# Side-chain changes in a minibinder against a DUF4406 protein

The site on this DUF4406 domain-containing protein, from the Terrabacteria group, posed a problem of mixed chemistry. Its largely helical surface set small glycines and alanines among methionines, aromatic rings and charged groups. A binder had to cover uneven, nonpolar ground while leaving the charges solvated or paired.

Target sequence: MLLYIAGPVTGIEDDNLPAFEEAARKLRAAGHRAEIPHEFVTAGTWRGAMCQCIGRIAYRWATEPEDAFGLAVLEGWEESRGAKMEKAVAEAMGIPVKTVGEWTEGGKL

Starting minibinder, 64 residues: MSRKTKKAFIEVAIDMIKYAGMNNSPEFVKMIISKLEKILKEVKKQGDEEMIYAVKLLIELLRQ

This is the structural model for those sequences.
Amino acid sequence: MLLYIAGPVTGIEDDNLPAFEEAARKLRAAGHRAEIPHEFVTAGTWRGAMCQCIGRIAYRWATEPEDAFGLAVLEGWEESRGAKMEKAVAEAMGIPVKTVGEWTEGGKL
Amino acid sequence: MSRKTKKAFIEVAIDMIKYAGMNNSPEFVKMIISKLEKILKEVKKQGDEEMIYAVKLLIELLRQ
Repeated sequence: MLLYIAGPVTGIEDDNLPAFEEAARKLRAAGHRAEIPHEFVTAGTWRGAMCQCIGRIAYRWATEPEDAFGLAVLEGWEESRGAKMEKAVAEAMGIPVKTVGEWTEGGKL
Repeated sequence: MSRKTKKAFIEVAIDMIKYAGMNNSPEFVKMIISKLEKILKEVKKQGDEEMIYAVKLLIELLRQ
């Protein structure tokens, strides 16, 4: 599947890039395609960045084959206002949302 | 959610991408909020609780 990775970014060193890259590696090793917000967000404000992320999710939902797109959430997503918004939007659209471990076979890989 | 409502939501999502590229355009933000308010009325008629919640969050995001 193509998996959008959601998780805490704001206020974390290096925009939490190491955690997103590690999650992407795990998902790719399990045979998925993965994308992270760091690859396409260009806005200089939190509101602008959120608009880009929400827009990406809706675009992928509209353009990917049925059941070929999902969200993978990082540890700590519950503490991230942005990740909670992304999850809520995805769930409302019927996009599957699971942890990185749940997207990889055998539980916590 | 109806197909018409899903299409309207996709249009708003595309406009949100454009908003991020335009930075701080009050007129563009007002347009997006207006579209979201129309979607909210429609999803309320349908009783789509998850979509009601999601649309309200997006309106709150844009009104900051």

All structures and all shifts in binding were computed predictions, and none was checked by measurement.

## 1. Tyr19Glu + Leu57Ile

In binder helix 1, Tyr19 hydrogen-bonded to target Arg47 and lay against it and Cys51, while Leu57 in helix 3 grazed target Met85 and Ala88. The pair was computed to be strongly unfavorable. No reliable placement emerged. Loss of the aromatic packing may have mattered, but neither change was isolated.

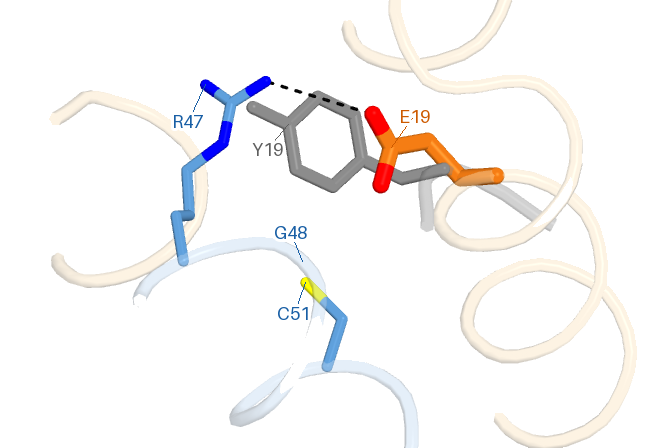
Tyr19Glu, with the old side chain gray, the new one orange, and target Arg47, Gly48 and Cys51 blue. These views use one predicted model apiece and draw its polar contacts as dashes; the text counts only contacts that most of the models share.

## 2. Glu50Val

Binder Glu50, in helix 3, rested against target Ala92. The variant scored below the incumbent. Valine only brushed Ala92, and the binder shifted: helix 1 gained contact with target Tyr59, but Lys6 left target Trp61, Met51 left target Ala92, and Tyr19 lost its hydrogen bond. The shorter, branched side chain probably reached Ala92 less easily.

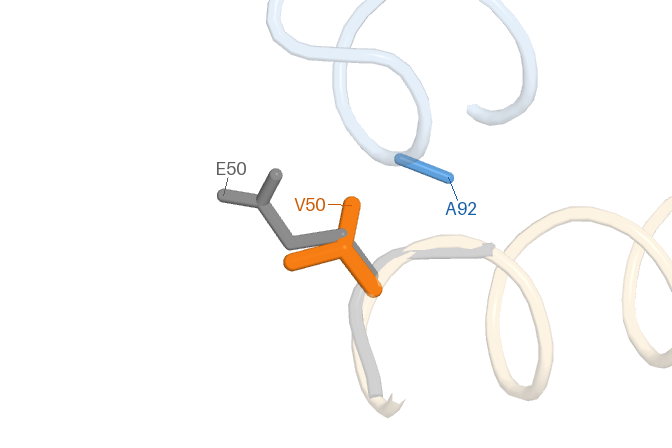
Glu50Val beside target Ala92, with the old binder laid onto the new pose.

## 3. Leu57Asp + Leu61Phe

Binder Leu57 lightly touched target Met85 and Ala88, and Leu61, a turn further along helix 3, nestled among target Trp46, Arg47, Met50 and Met85. The changes were predicted to destabilize the complex severely, and the binding geometry became uncertain. A carboxylate beside nonpolar residues, an oversized ring, or both could have been responsible.

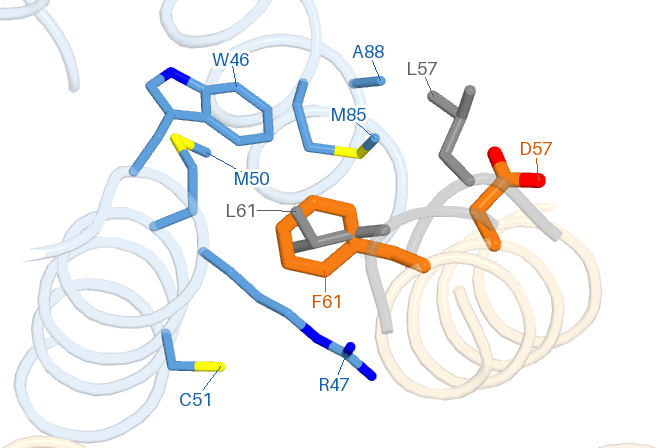
Leu57Asp + Leu61Phe with target Trp46, Arg47, Met50, Met85 and Ala88.

## 4. Ala20Glu

Ala20, in the loop after binder helix 1, sat against target Gly48 and Gln52. Glutamate was computed to be unfavorable, and the variant could not be placed with confidence. So close an approach may have left a charged group too little access to water.

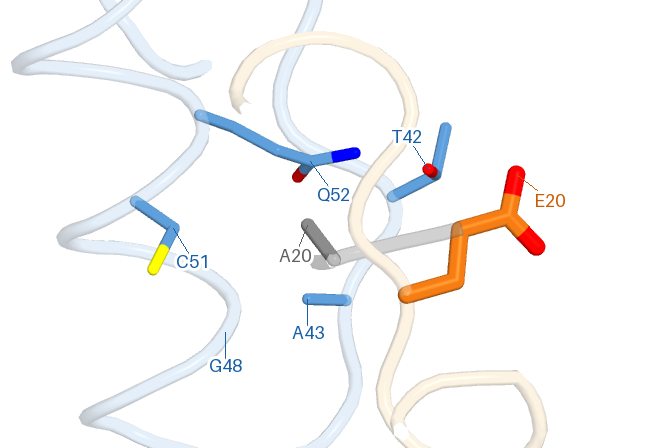
Ala20Glu near target Gly48, Cys51 and Gln52.

## 5. Ile17Gly + Glu50Lys

Ile17 in binder helix 1 leaned on target Gly55, and binder Glu50 on target Ala92. The modelled interface improved greatly, and this variant became the incumbent. Gly17 skimmed target Cys51, Gln52 and Gly55, while Lys50 kept the Ala92 contact.

Packing changed along helix 1. Binder Ile10 traded target Ala62 for Ala58 and Met93, and binder Ile14 also reached Ala58, although Lys6 left target Trp61 and Met16 left target Ile54. Removing bulk at position 17 plausibly let the helix settle differently, and lysine may have suited nearby target Glu91. Neither change was tested alone.

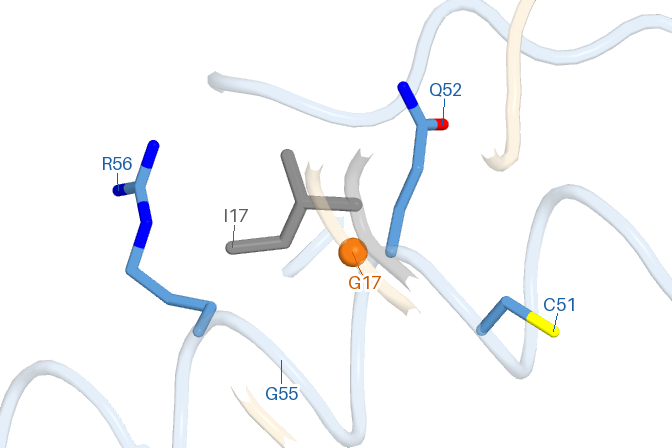
Ile17Gly facing target Cys51, Gln52, Gly55 and Arg56.

## 6. Lys6Met

Lys6, early in binder helix 1, now made only glancing contact with target Met93. Methionine was predicted to stabilize the complex and was carried forward. It settled against Met93, suggesting that a flexible, uncharged chain covered this nonpolar patch better than one ending in an ammonium group.

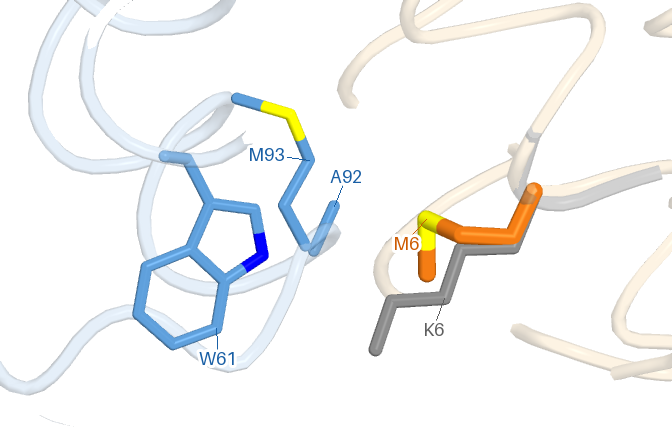
Lys6Met with target Trp61, Ala92 and Met93.

## 7. Leu58Phe

Leu58 in binder helix 3 fitted against target Ile54, Met85 and Val89. The variant scored far below the incumbent. Phenylalanine retained only Ile54. Although also hydrophobic, its flat, rigid ring apparently matched this surface less well than the branched tip of leucine.

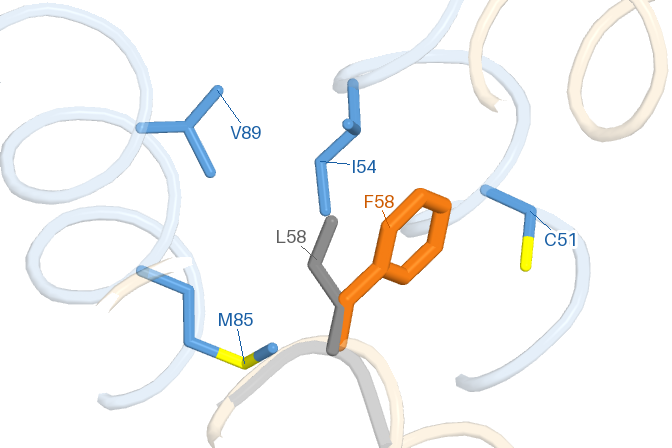
Leu58Phe among target Cys51, Ile54, Met85 and Val89.

## 8. Ala13Lys

Ala13, midway along binder helix 1, lay just within reach of target Ile54, Gly55 and Ala58. Lysine was computed to be highly unfavorable, leaving no dependable model of the complex. Light contact did not necessarily mean spare room: a long, charged chain probably could not fit between the helices.

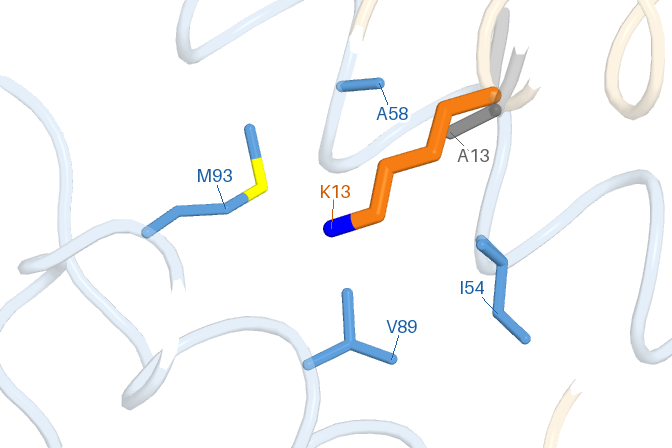
Ala13Lys with target Ile54, Ala58, Val89 and Met93.

## 9. Met51Gln + Leu58Phe

In binder helix 3, Met51 covered target Ala92, and Leu58 met target Ile54, Met85 and Val89. The modelled interface deteriorated sharply. Gln51 stayed against Ala92 and hydrogen-bonded to its backbone, but Phe58 again held only Ile54. Binder Lys50 and Ala54 also lost their packing with target Ala92 and Val89, respectively. Given variant 7, the phenylalanine was the likely main cause.

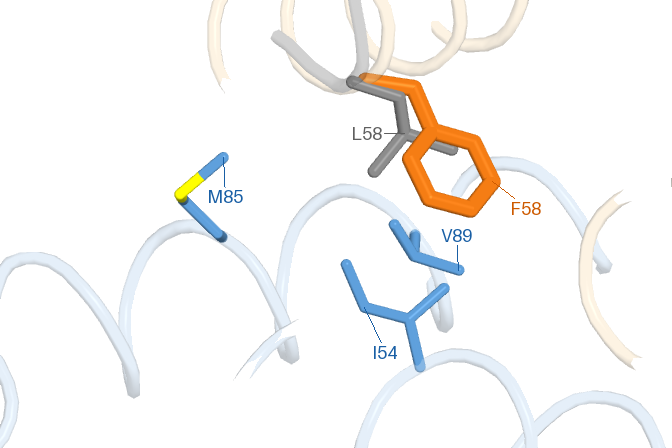
Leu58Phe beside target Ile54, Met85 and Val89.

## 10. Asn24Asp + Leu57Phe

Binder loop residue Asn24 grazed target Thr45 and Arg47, and binder Leu57 now rested on target Met85. The pair was predicted to destabilize the complex. Asp24 remained as loosely engaged as asparagine, while Phe57 spread across target Arg81, Lys84 and Met85. The contacts broadened, so they did not readily explain the decline.

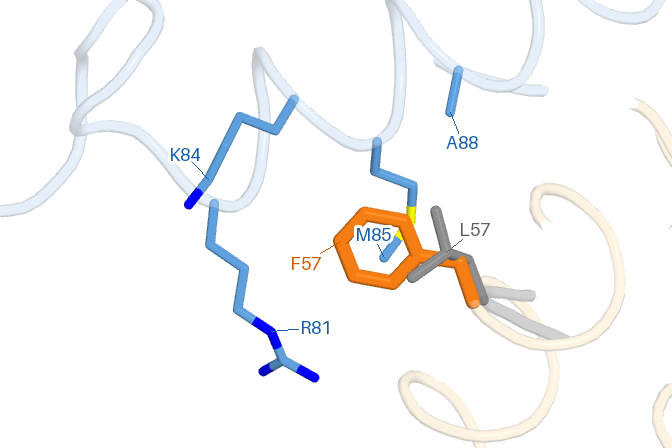
Leu57Phe with target Arg81, Lys84, Met85 and Ala88.

## 11. Ala13Glu + Gln64Met

Binder Ala13 skimmed target Ile54, Gly55 and Ala58. The binder's terminal Gln64 made a backbone hydrogen bond to target Arg47 and also bonded to target Arg81. This variant scored far below the incumbent and yielded no trustworthy pose. As with lysine, size or buried charge at position 13 was a likely problem, although losing the glutamine amide could have contributed.

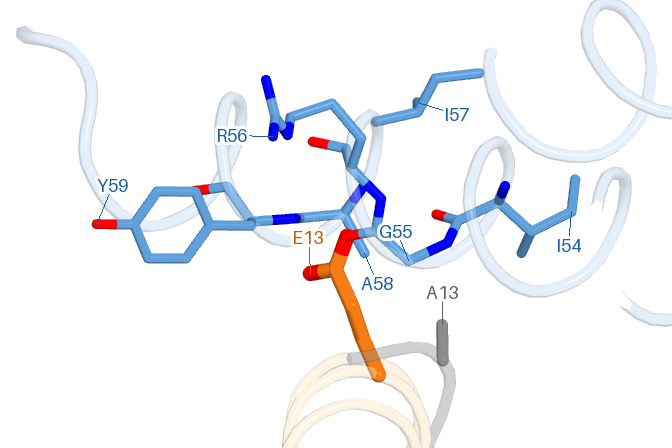
Ala13Glu near target Ile54, Gly55 and Ala58, with the variant laid onto the earlier design's pose.

## 12. Lys50Glu + Met51Ser

Binder Lys50 and Met51 both lay against target Ala92. The computed effect was roughly neutral, and the incumbent stayed. Glu50 sat near the like charge of target Glu91, Ser51 scarcely reached Ala92, and binder Phe9 left target Val89. New contacts from binder Met1 to target Ala92 and binder Ala54 to target Ala88 may have compensated. The tolerated return to glutamate hinted that Gly17 had mattered more in variant 5, though the serine clouded that comparison.

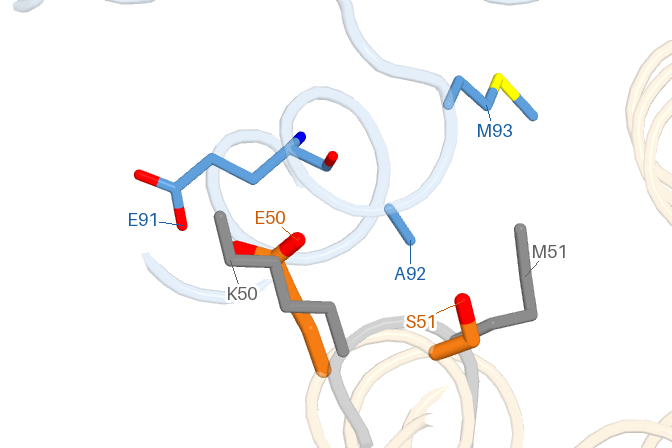
Lys50Glu + Met51Ser beside target Glu91, Ala92 and Met93.

## 13. Val29Lys

Val29 in binder helix 2 had marginal contact with target Arg47. The variant scored about level with the incumbent and was not kept. Lysine brought a positive charge near the arginine, but at this peripheral position water may have screened the repulsion.

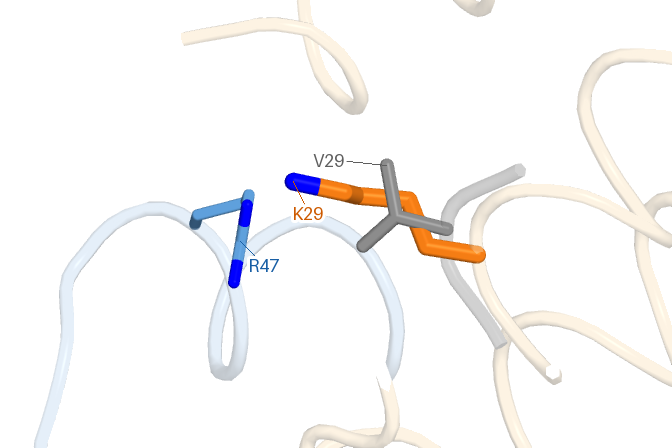
Val29Lys near target Arg47.

## 14. Leu62Tyr

Leu62, late in binder helix 3, hydrogen-bonded through its backbone to target Arg47. Predicted stability was essentially unchanged, so leucine remained. Tyrosine preserved that bond and reached target Cys51, whose backbone now bonded to that of binder Gly17. These gains were perhaps cancelled as binder Met6 left target Met93 and binder Gln64 lost its backbone bond to Arg47.

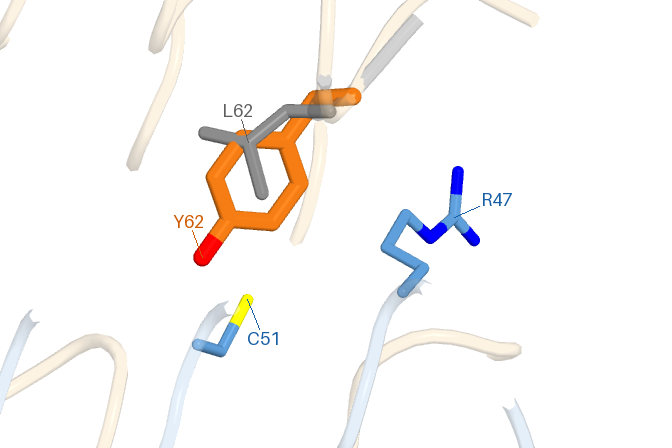
Leu62Tyr with target Arg47 and Cys51.

## 15. Ala20Leu + Asn24Phe

In the binder loop, Ala20 met target Gly48 and Gln52, while Asn24 brushed target Thr45 and Arg47. The modelled interface was about as good as before, and neither change was retained. Leu20 moved onto target Cys51, and Phe24 covered both Arg47 and Cys51. Binder Gly17 gained a backbone bond with Cys51, but binder Met16 lost that cysteine and Leu62 lost its bond to target Arg47. The larger residues seemed mainly to redistribute contact.

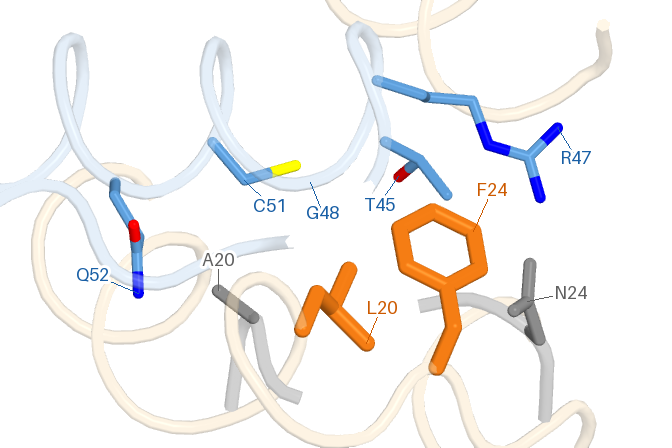
Ala20Leu + Asn24Phe with target Thr45, Arg47, Gly48, Cys51 and Gln52.

## 16. Ala20Val + Asn23Leu

Binder Ala20 sat against target Gly48 and Gln52, whereas Asn23 in the same loop had no consistent partner on the target. The pair was computed to be favorable and gave a new incumbent. Val20 preserved alanine's contacts. Leu23 lay against target Cys51 and made a backbone hydrogen bond to target Arg47, and binder Leu61 gained the same interactions. Meanwhile, Leu58 left target Val89 and Gln64 lost its backbone bond to target Arg47. Better nonpolar cover around Cys51 probably helped outweigh these losses, though the credit could not be divided between the changes.

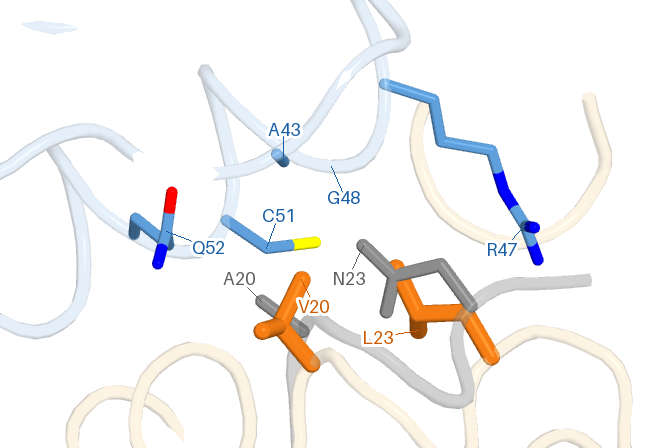
Ala20Val + Asn23Leu with target Ala43, Arg47, Gly48, Cys51 and Gln52.

## 17. Tyr53Val + Leu58Phe

In binder helix 3, Tyr53 rested on target Ala88 and Leu58 on target Ile54. The changes were predicted to destabilize the complex. Val53 made no lasting contact, Phe58 kept Ile54, and binder Leu61 lost its backbone bond to target Arg47 and its packing with target Cys51. Valine was probably too short, and the ring may have disturbed the neighboring helical turn, but their effects were not separated here.

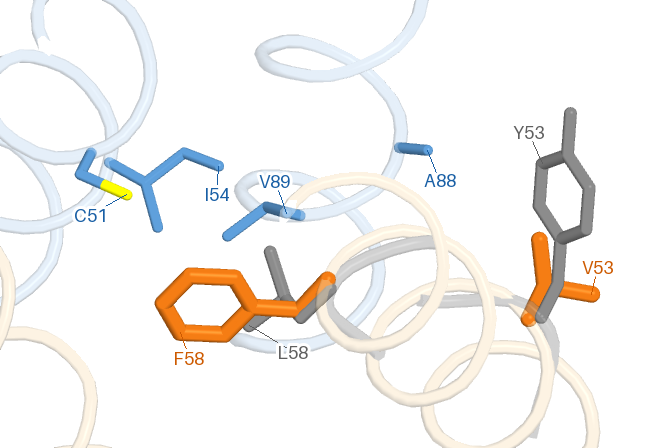
Tyr53Val + Leu58Phe with target Cys51, Ile54, Ala88 and Val89.

## The resulting design

Variant 16 was the best overall. It carried Lys6Met + Ile17Gly + Ala20Val + Asn23Leu + Glu50Lys, scored far above the start, and had a confidently predicted interface.

Final sequence: MSRKTMKAFIEVAIDMGKYVGMLNSPEFVKMIISKLEKILKEVKKQGDEKMIYAVKLLIELLRQ

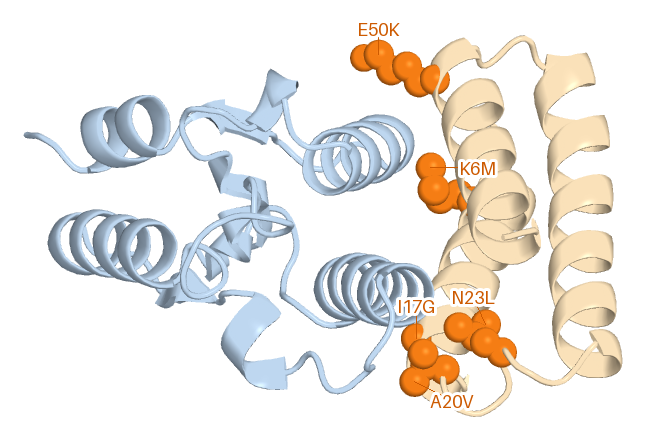
The whole final complex, with the target pale blue, the binder pale orange, and side chains that differ from the start as orange spheres.

## What this target wants from a binder

The predictions favored nonpolar packing from binder helices 1 and 3. On helix 1, Met6, Phe9 and Ile10 gathered around target Met93, Ile14 covered target Ala58 and Tyr59, and Met16 met target Cys51. Where this helix passed target Gly55, the favored designs had small residues, alanine at 13 and glycine at 17.

In the binder loop, the preferred combination was aliphatic: Val20 against target Gly48 and Gln52, and Leu23 against target Cys51. On helix 3, Leu58 met target Ile54, Leu57 met target Met85, and Leu61 sat among target Trp46, Arg47, Met50 and Cys51. Binder Tyr53 and Ala54 covered target Ala88 and Val89, while the long chains of Lys50 and Met51 reached target Ala92, though that pair tolerated joint replacement. Target Arg47 was held by the binder backbone at positions 23, 61 and 62.

The predictions disfavored long, charged residues at binder position 13, glutamate at 20, valine at 50 and phenylalanine at 58. Replacements of binder Tyr19, Tyr53, Leu57 and Leu61 also fared poorly, but were tested only in pairs, so those cautions were less certain. Added aromatic bulk never improved the modelled interface, which suggested that the shape of a side chain mattered as much as its hydrophobicity.